The starting design is a 92-residue helical minibinder that lies along a helical stretch of its target, a BAG domain-containing protein from Magnaporthaceae.

Target: MAQQLDDIRGMLRAMQQDMLEFRGRLERIETRVIASDSNAIARVLNSILTRPDDTLHPLRALATNENIPDFPRTREDIDSMNADTLETMLRALDQPLGGELLEKRRRLKHAIGIVLESL

Starting design: SDDFLAGLDRLSRREQIRRFLRFMRENRGEPNLERYILFQMQAIRFLYRMELEDVRDPEERRQLRREQRRELREARELYRLARRLDRRRRRR

Modelled complex:
Amino acid sequence: MAQQLDDIRGMLRAMQQDMLEFRGRLERIETRVIASDSNAIARVLNSILTRPDDTLHPLRALATNENIPDFPRTREDIDSMNADTLETMLRALDQPLGGELLEKRRRLKHAIGIVLESL
Amino acid sequence: SDDFLAGLDRLSRREQIRRFLRFMRENRGEPNLERYILFQMQAIRFLYRMELEDVRDPEERRQLRREQRRELREARELYRLARRLDRRRRRR
């Protein structure tokens, strides 16, 4: 009897450790889902902008659901970003980091909803 | 479910513990997270009931009940989070 009750305690403690891990995982998933949903709307709103100097709708970092610091104000601003800044933005949006500078700029433009650069 | 705990109170303490341990072993490794959390809530209720049977000091009993309420509240919050995320996933 005392051993069986101790077995129940041990199993409950193991379940409680599982719950701590699950909470962390679920909270991270929820943060990402909320940010992703907000970003999908922002991408749609960015996709209808017609001028290179129109103000972009900002996207959120997927890991935190917070506004990305120093998010470009216009698509023209993206063309002047250095590689380090581009990689920070791409990482915040869970995008690949490889490629040359122009490839990174194109990738960022597509990730935030910009449809066409030329013209 | 809550149904498993119903009816156990007619049994001796020894038999209640034996049956609940078997129940826990049979549900070990439950793959559905929502069911696993509900199962955890049953285990919390059972364990604290057994511990309260051993404790007579009124202050210690109050402390055990506060701990039980806290653990159940935490489990319910996790359950609600899991259900919310499952509903969002199904809508995509």

Binder helix 2 covers the target's N-terminal end, around I8 and M11. Helix 3 meets the target's L12, M15 and M19, and helix 4 continues past its F22 and L26 to D37. Every structure and outcome here comes from computer prediction, with nothing measured in an assay. Each trial makes substitutions in the incumbent, the best binder so far.

## Trial 1: positions 78 and 85

Q: Binder L78 rests against target M19, F22 and R23, and binder L85 against target L26, I29 and E30. What do L78Q and L85T do together?

A: The pair is predicted to bind far worse, and no reliable pose emerges. Polar groups probably suit this largely hydrophobic stretch poorly, though neither substitution is tested alone.

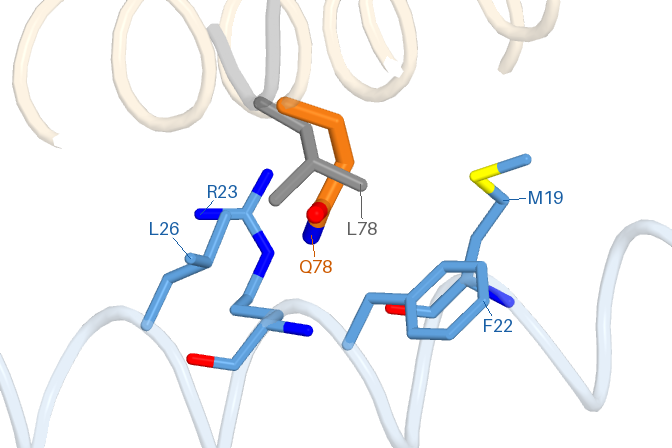
L78Q, laid onto the earlier pose, beside target M19, F22, R23 and L26, with the old side chain gray, the new one orange and target residues blue. Each close-up shows one of several predicted models, with close polar atoms joined by dashes; the description keeps to bonds found in a majority of the models.

## Trial 2: positions 36 and 92

Q: Binder Y36 lies against target M15, D18, M19 and F22 and hydrogen-bonds to D18, while binder R92 only grazes target V33. How do Y36R and R92Y fare?

A: They are computed to be highly unfavorable, leaving the binder's placement uncertain. Losing the well-embedded tyrosine ring is the likelier cause, although the two effects cannot be separated.

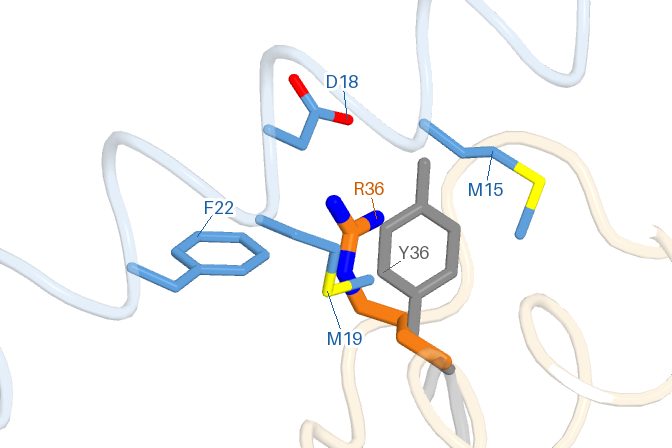
Y36R, laid onto the earlier pose, with target M15, D18, M19 and F22.

## Trial 3: position 84

Q: Binder R84 forms a salt bridge with target E30. What follows from R84K?

A: It is predicted to diminish binding sharply, and the complex has no dependable arrangement. Lysine keeps the charge, so arginine's reach and broad hydrogen-bonding group may be what matters.

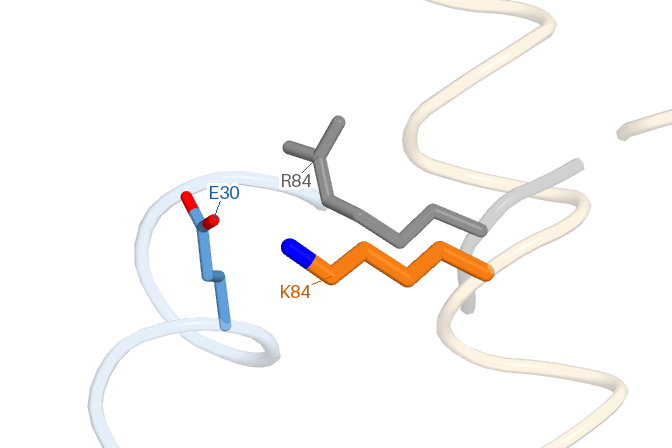
R84K with target E30.

## Trial 4: position 17

Q: Binder I17 sits against target M1, Q4 and L5. What is the effect of I17E?

A: The variant is predicted to bind far better and becomes the incumbent. E17 only brushes target Q4, L5 and I8, so the contacts do not explain the gain. Possibly this edge of the interface is exposed enough to favor a charged side chain.

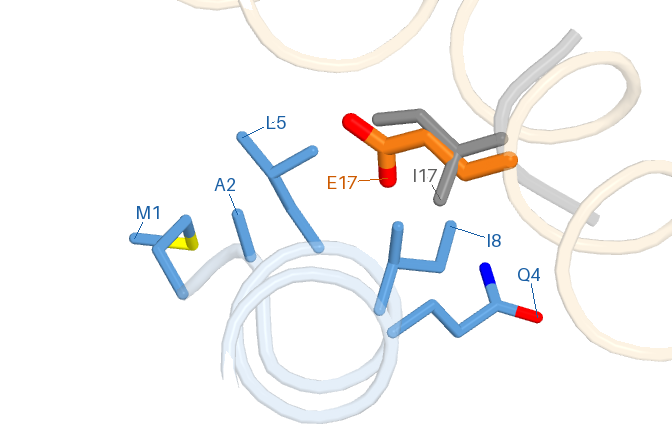
I17E with target M1, A2, Q4, L5 and I8.

## Trial 5: position 40

Q: Binder Q40 touches target M15 and M19. What does Q40I do?

A: Q40I is predicted to boost binding and is carried forward. I40 meets the same methionines, which probably prefer hydrocarbon to a polar amide. Binder M24 and A43 now reach target L12, and binder A75 gains a contact with target M19 as Y36 loses its own.

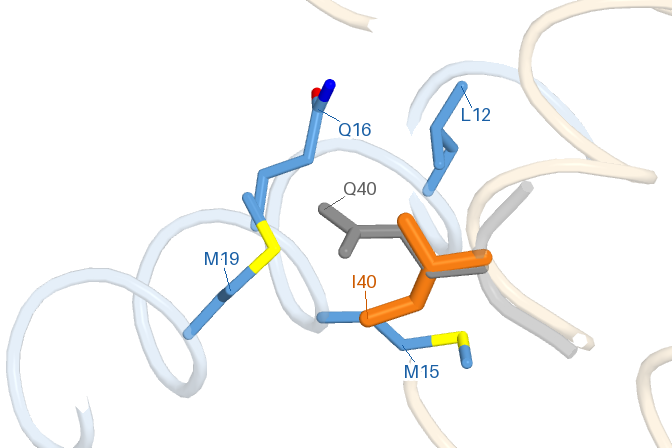
Q40I with target L12, M15, Q16 and M19.

## Trial 6: position 74

Q: Binder E74 makes only light contact with target M19 and R23. How does E74K turn out?

A: The substitution is computed to be strongly unfavorable, with no trustworthy pose. A positive charge beside target R23 may bring repulsion where glutamate offered attraction.

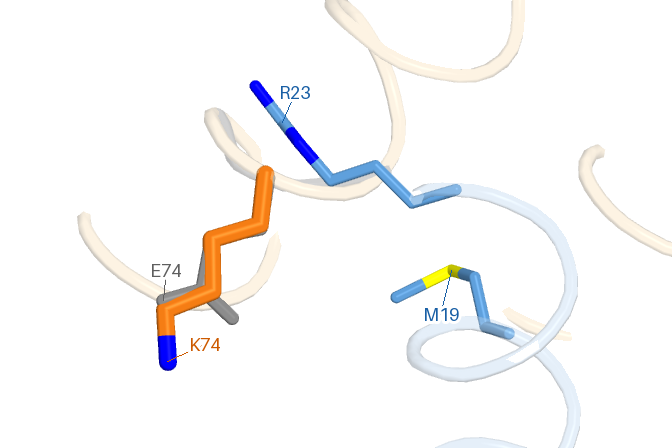
E74K, laid onto the earlier pose, with target M19 and R23.

## Trial 7: position 20

Q: Binder F20 leans on target I8. What happens with F20I?

A: This variant is predicted to bind worse. I20 keeps no lasting hold on the target. Binder E17 moves against target I8, but binder L21, A43 and F46 lose their respective contacts with target Q4, L12 and I8. The larger ring seems to support the surrounding packing.

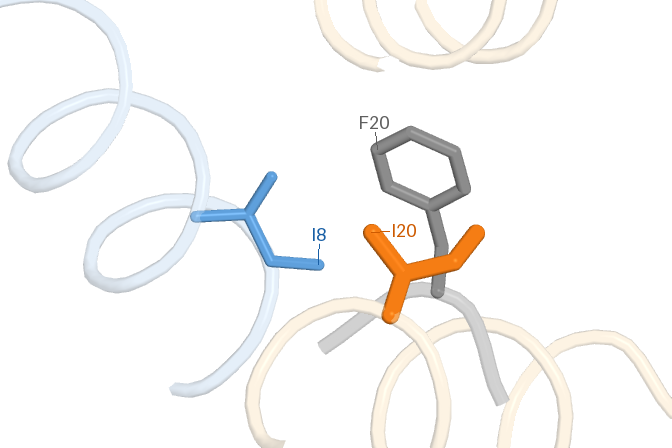
F20I with target I8.

## Trial 8: positions 17 and 71

Q: Binder E17 skims target M1, Q4, L5 and I8, and binder E71 hydrogen-bonds to target Q16. What comes of E17I with E71K?

A: Together they are predicted to diminish binding greatly. The binder takes a different pose, with I17 against target I29 and E30, and K71 touching target F22 and forming a salt bridge with D18. Undoing the substitution from trial 4 plausibly contributes, so the cost of E71K itself is unknown.

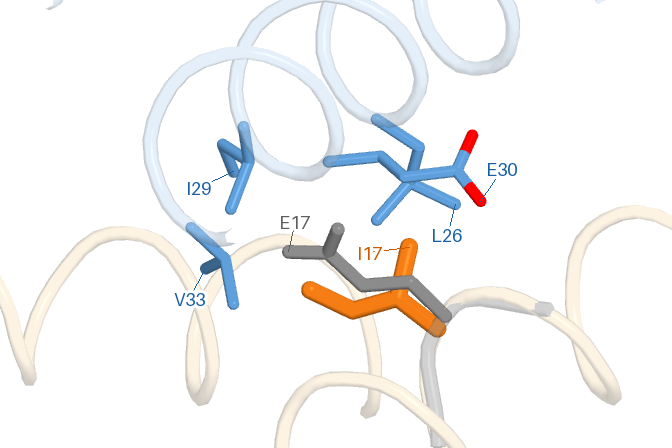
E17I, with the old binder laid onto the new pose, beside target L26, I29, E30 and V33.

## Trial 9: positions 25 and 51

Q: Binder R25 touches target M11 and forms a salt bridge with D7, while binder E51 forms one with target R9. What do R25L and E51M do?

A: The combination is predicted to bind much worse and yields no convincing pose. Removing charge pairing at both sites may be too costly, but this does not show that either bridge is essential.

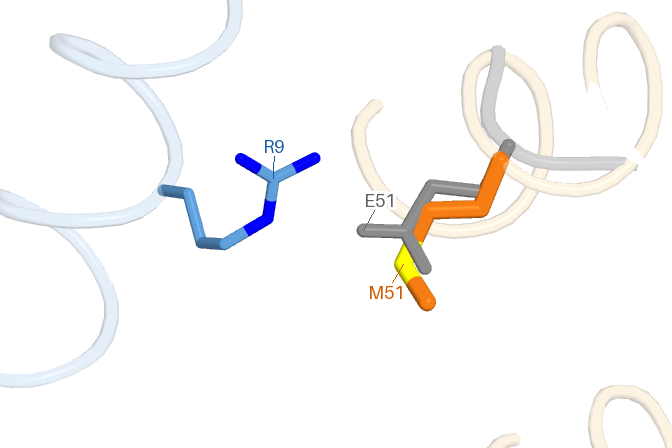
E51M, laid onto the earlier pose, with target R9.

## Trial 10: positions 51 and 74

Q: Binder E51 pairs with target R9, and binder E74 lightly touches target M19 and R23. How do E51V and E74P fare?

A: They are computed to be very unfavorable, and the binder cannot be placed with confidence. Proline may distort helix 4, and it also removes the negative charge near target R23. Valine's share is unresolved.

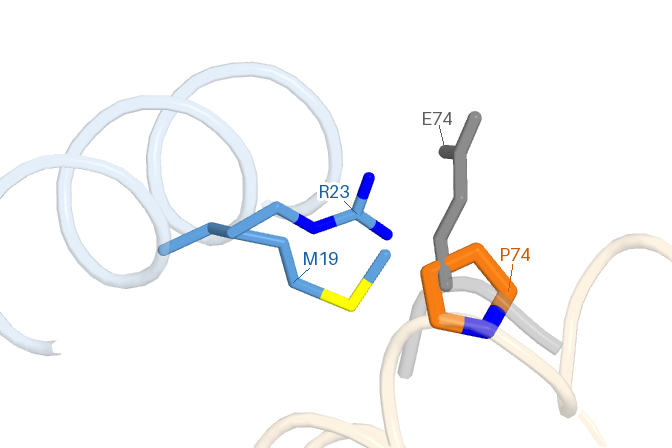
E74P with target M19 and R23.

## Trial 11: positions 78 and 85

Q: Binder L78 still contacts target M19, F22 and R23, and binder L85 target L26, I29 and E30. What about L78V with L85V?

A: The pair is predicted to bind better, and both valines join the incumbent. V78 keeps target M19 and R23 but gives up F22, while V85 keeps leucine's partners. Binder I37, E74 and R84 gain packing against target M19, L20 and E30, respectively, and binder L81 leaves E30. Unlike the polar pair in trial 1, valines keep the surface hydrophobic, and their smaller size may let helix 4 settle better. Neither can be credited alone.

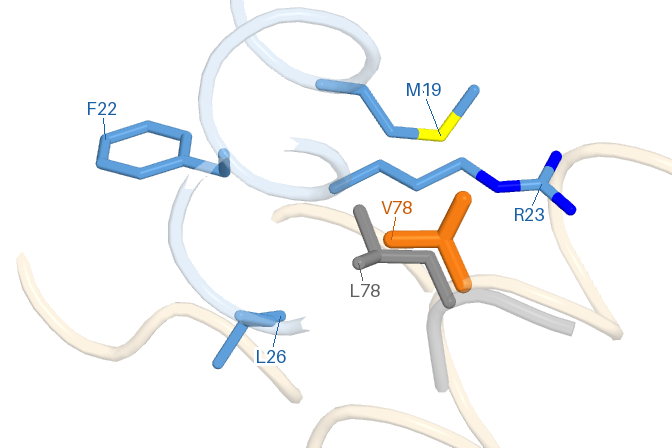
L78V with target M19, F22, R23 and L26.

## Trial 12: position 92

Q: Binder R92 now forms a salt bridge with target D37. What does R92I do?

A: Predicted binding is about the same, so the incumbent stays. I92 has no persistent target contact, suggesting that this bridge at the binder's tip adds little.

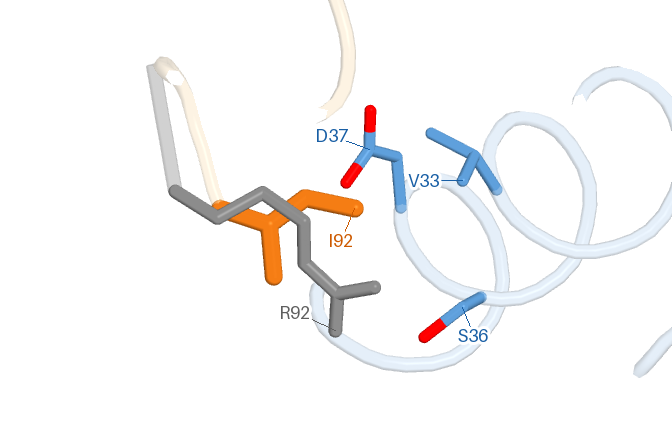
R92I with target V33, S36 and D37.

## Trial 13: position 47

Q: Binder L47 nestles against target L5, R9 and L12. What follows from L47V?

A: It is computed to be roughly neutral and is not kept. V47 retains only target L12, while binder R18 gains a hydrogen bond, involving backbone, with target Q4. A smaller hydrophobic side chain apparently suffices.

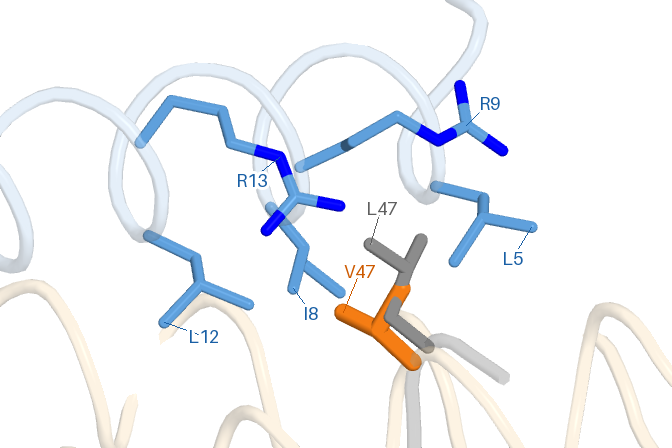
L47V with target L5, I8, R9, L12 and R13.

## Trial 14: positions 35 and 51

Q: Binder R35 has no regular target contact, and binder E51 pairs with target R9. What is the effect of R35A with E51L?

A: The pair is predicted to bind about as well as the incumbent, which stands. A35 also stays clear of the target, and L51 just grazes target L5 and R9. The bridge looks dispensable here, hinting that the losses in trials 9 and 10 owe more to R25L and E74P, though the incumbent and the replacements at 51 differ.

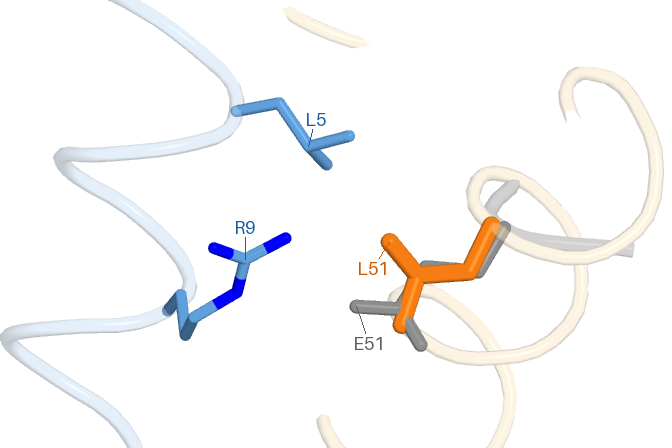
E51L with target L5 and R9.

## Trial 15: positions 33 and 78

Q: Binder L33 touches target F22 and L26, and binder V78 target M19 and R23. How do L33Y and V78Y turn out?

A: They are predicted to diminish binding substantially. Both tyrosines keep the old partners, and Y78 adds target L20. Farther away, binder R14 and E17 gain contact with target Q4 while L21 loses it, binder R28 shifts from target M11 to M15, and binder A43 leaves target L12. The added bulk may unsettle the fit, but either ring could be responsible.

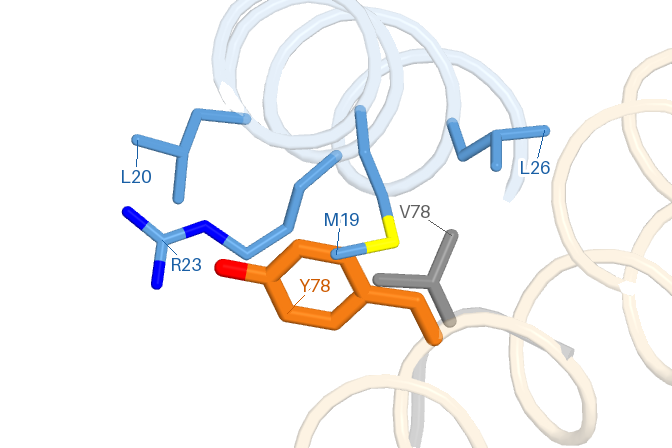
V78Y with target M19, L20, R23 and L26.

## Trial 16: position 25

Q: Binder R25 now lies against target M11, without its earlier bridge to D7. What does R25K do?

A: Computed binding hardly changes, and arginine stays. K25 also touches target M11, so either long, basic side chain seems adequate.

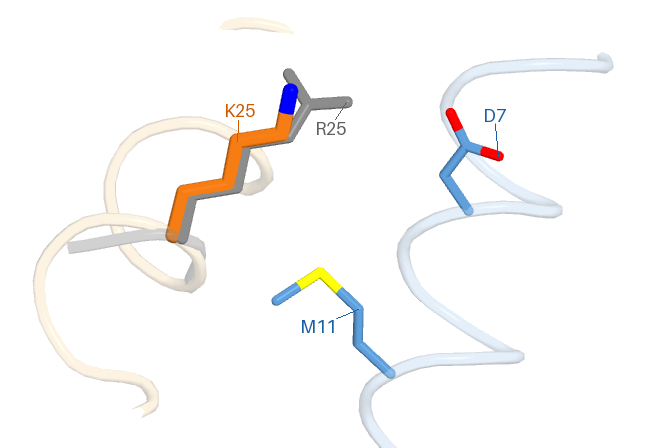
R25K with target D7 and M11.

## Trial 17: position 50

Q: Binder M50 rests on target L5. What happens with M50R?

A: The result is predicted to bind about equally well and is not adopted. R50 still meets target L5, probably through its hydrocarbon stem, with the charge left in solvent.

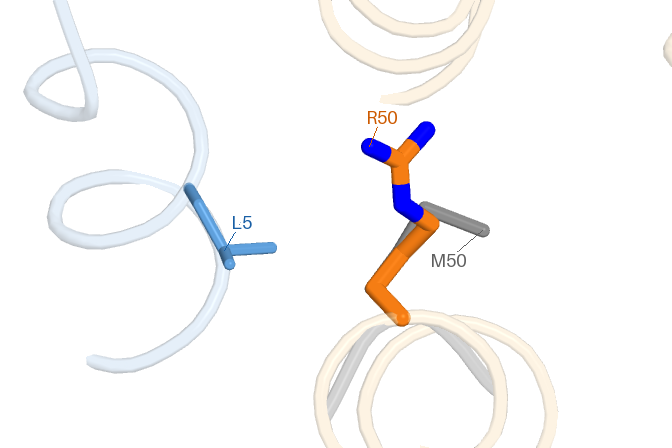
M50R with target L5.

## The final design

The best design overall carries I17E, Q40I, L78V and L85V. It is predicted to bind far better than the start, with a confidently modelled interface.

Final design: SDDFLAGLDRLSRREQERRFLRFMRENRGEPNLERYILFIMQAIRFLYRMELEDVRDPEERRQLRREQRRELREAREVYRLARRVDRRRRRR

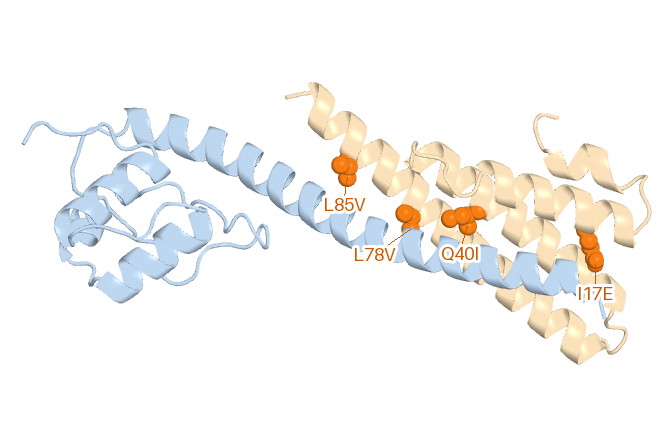
The final complex, with the target pale blue, the binder pale orange and side chains that differ from the start as orange spheres.

## What this target wants

The predictions favor a hydrophobic strip along the target's helical face. Binder F20, L21, M24 and F46 cover target I8, with phenylalanine preferred to isoleucine at 20. Binder Y36 and I40 cover target M15, with isoleucine preferred to glutamine at 40. Binder L33, V78, L81 and V85 continue the strip from target M19 to I29, where compact valines at 78 and 85 do best among the pairs tried.

Along the edges, the predictions favor glutamate at binder position 17, glutamate at 74 near target R23, and arginine at 84 facing target E30. Binder positions 47, 50, 51 and 92 look more tolerant, and 25 accepts lysine.

They disfavor lysine at binder position 74 or 84. With less certainty, because these substitutions come in pairs, they also disfavor polar residues at 78 and 85, tyrosines at 33 and 78, arginine at 36, leucine at 25, lysine at 71 and proline within helix 4.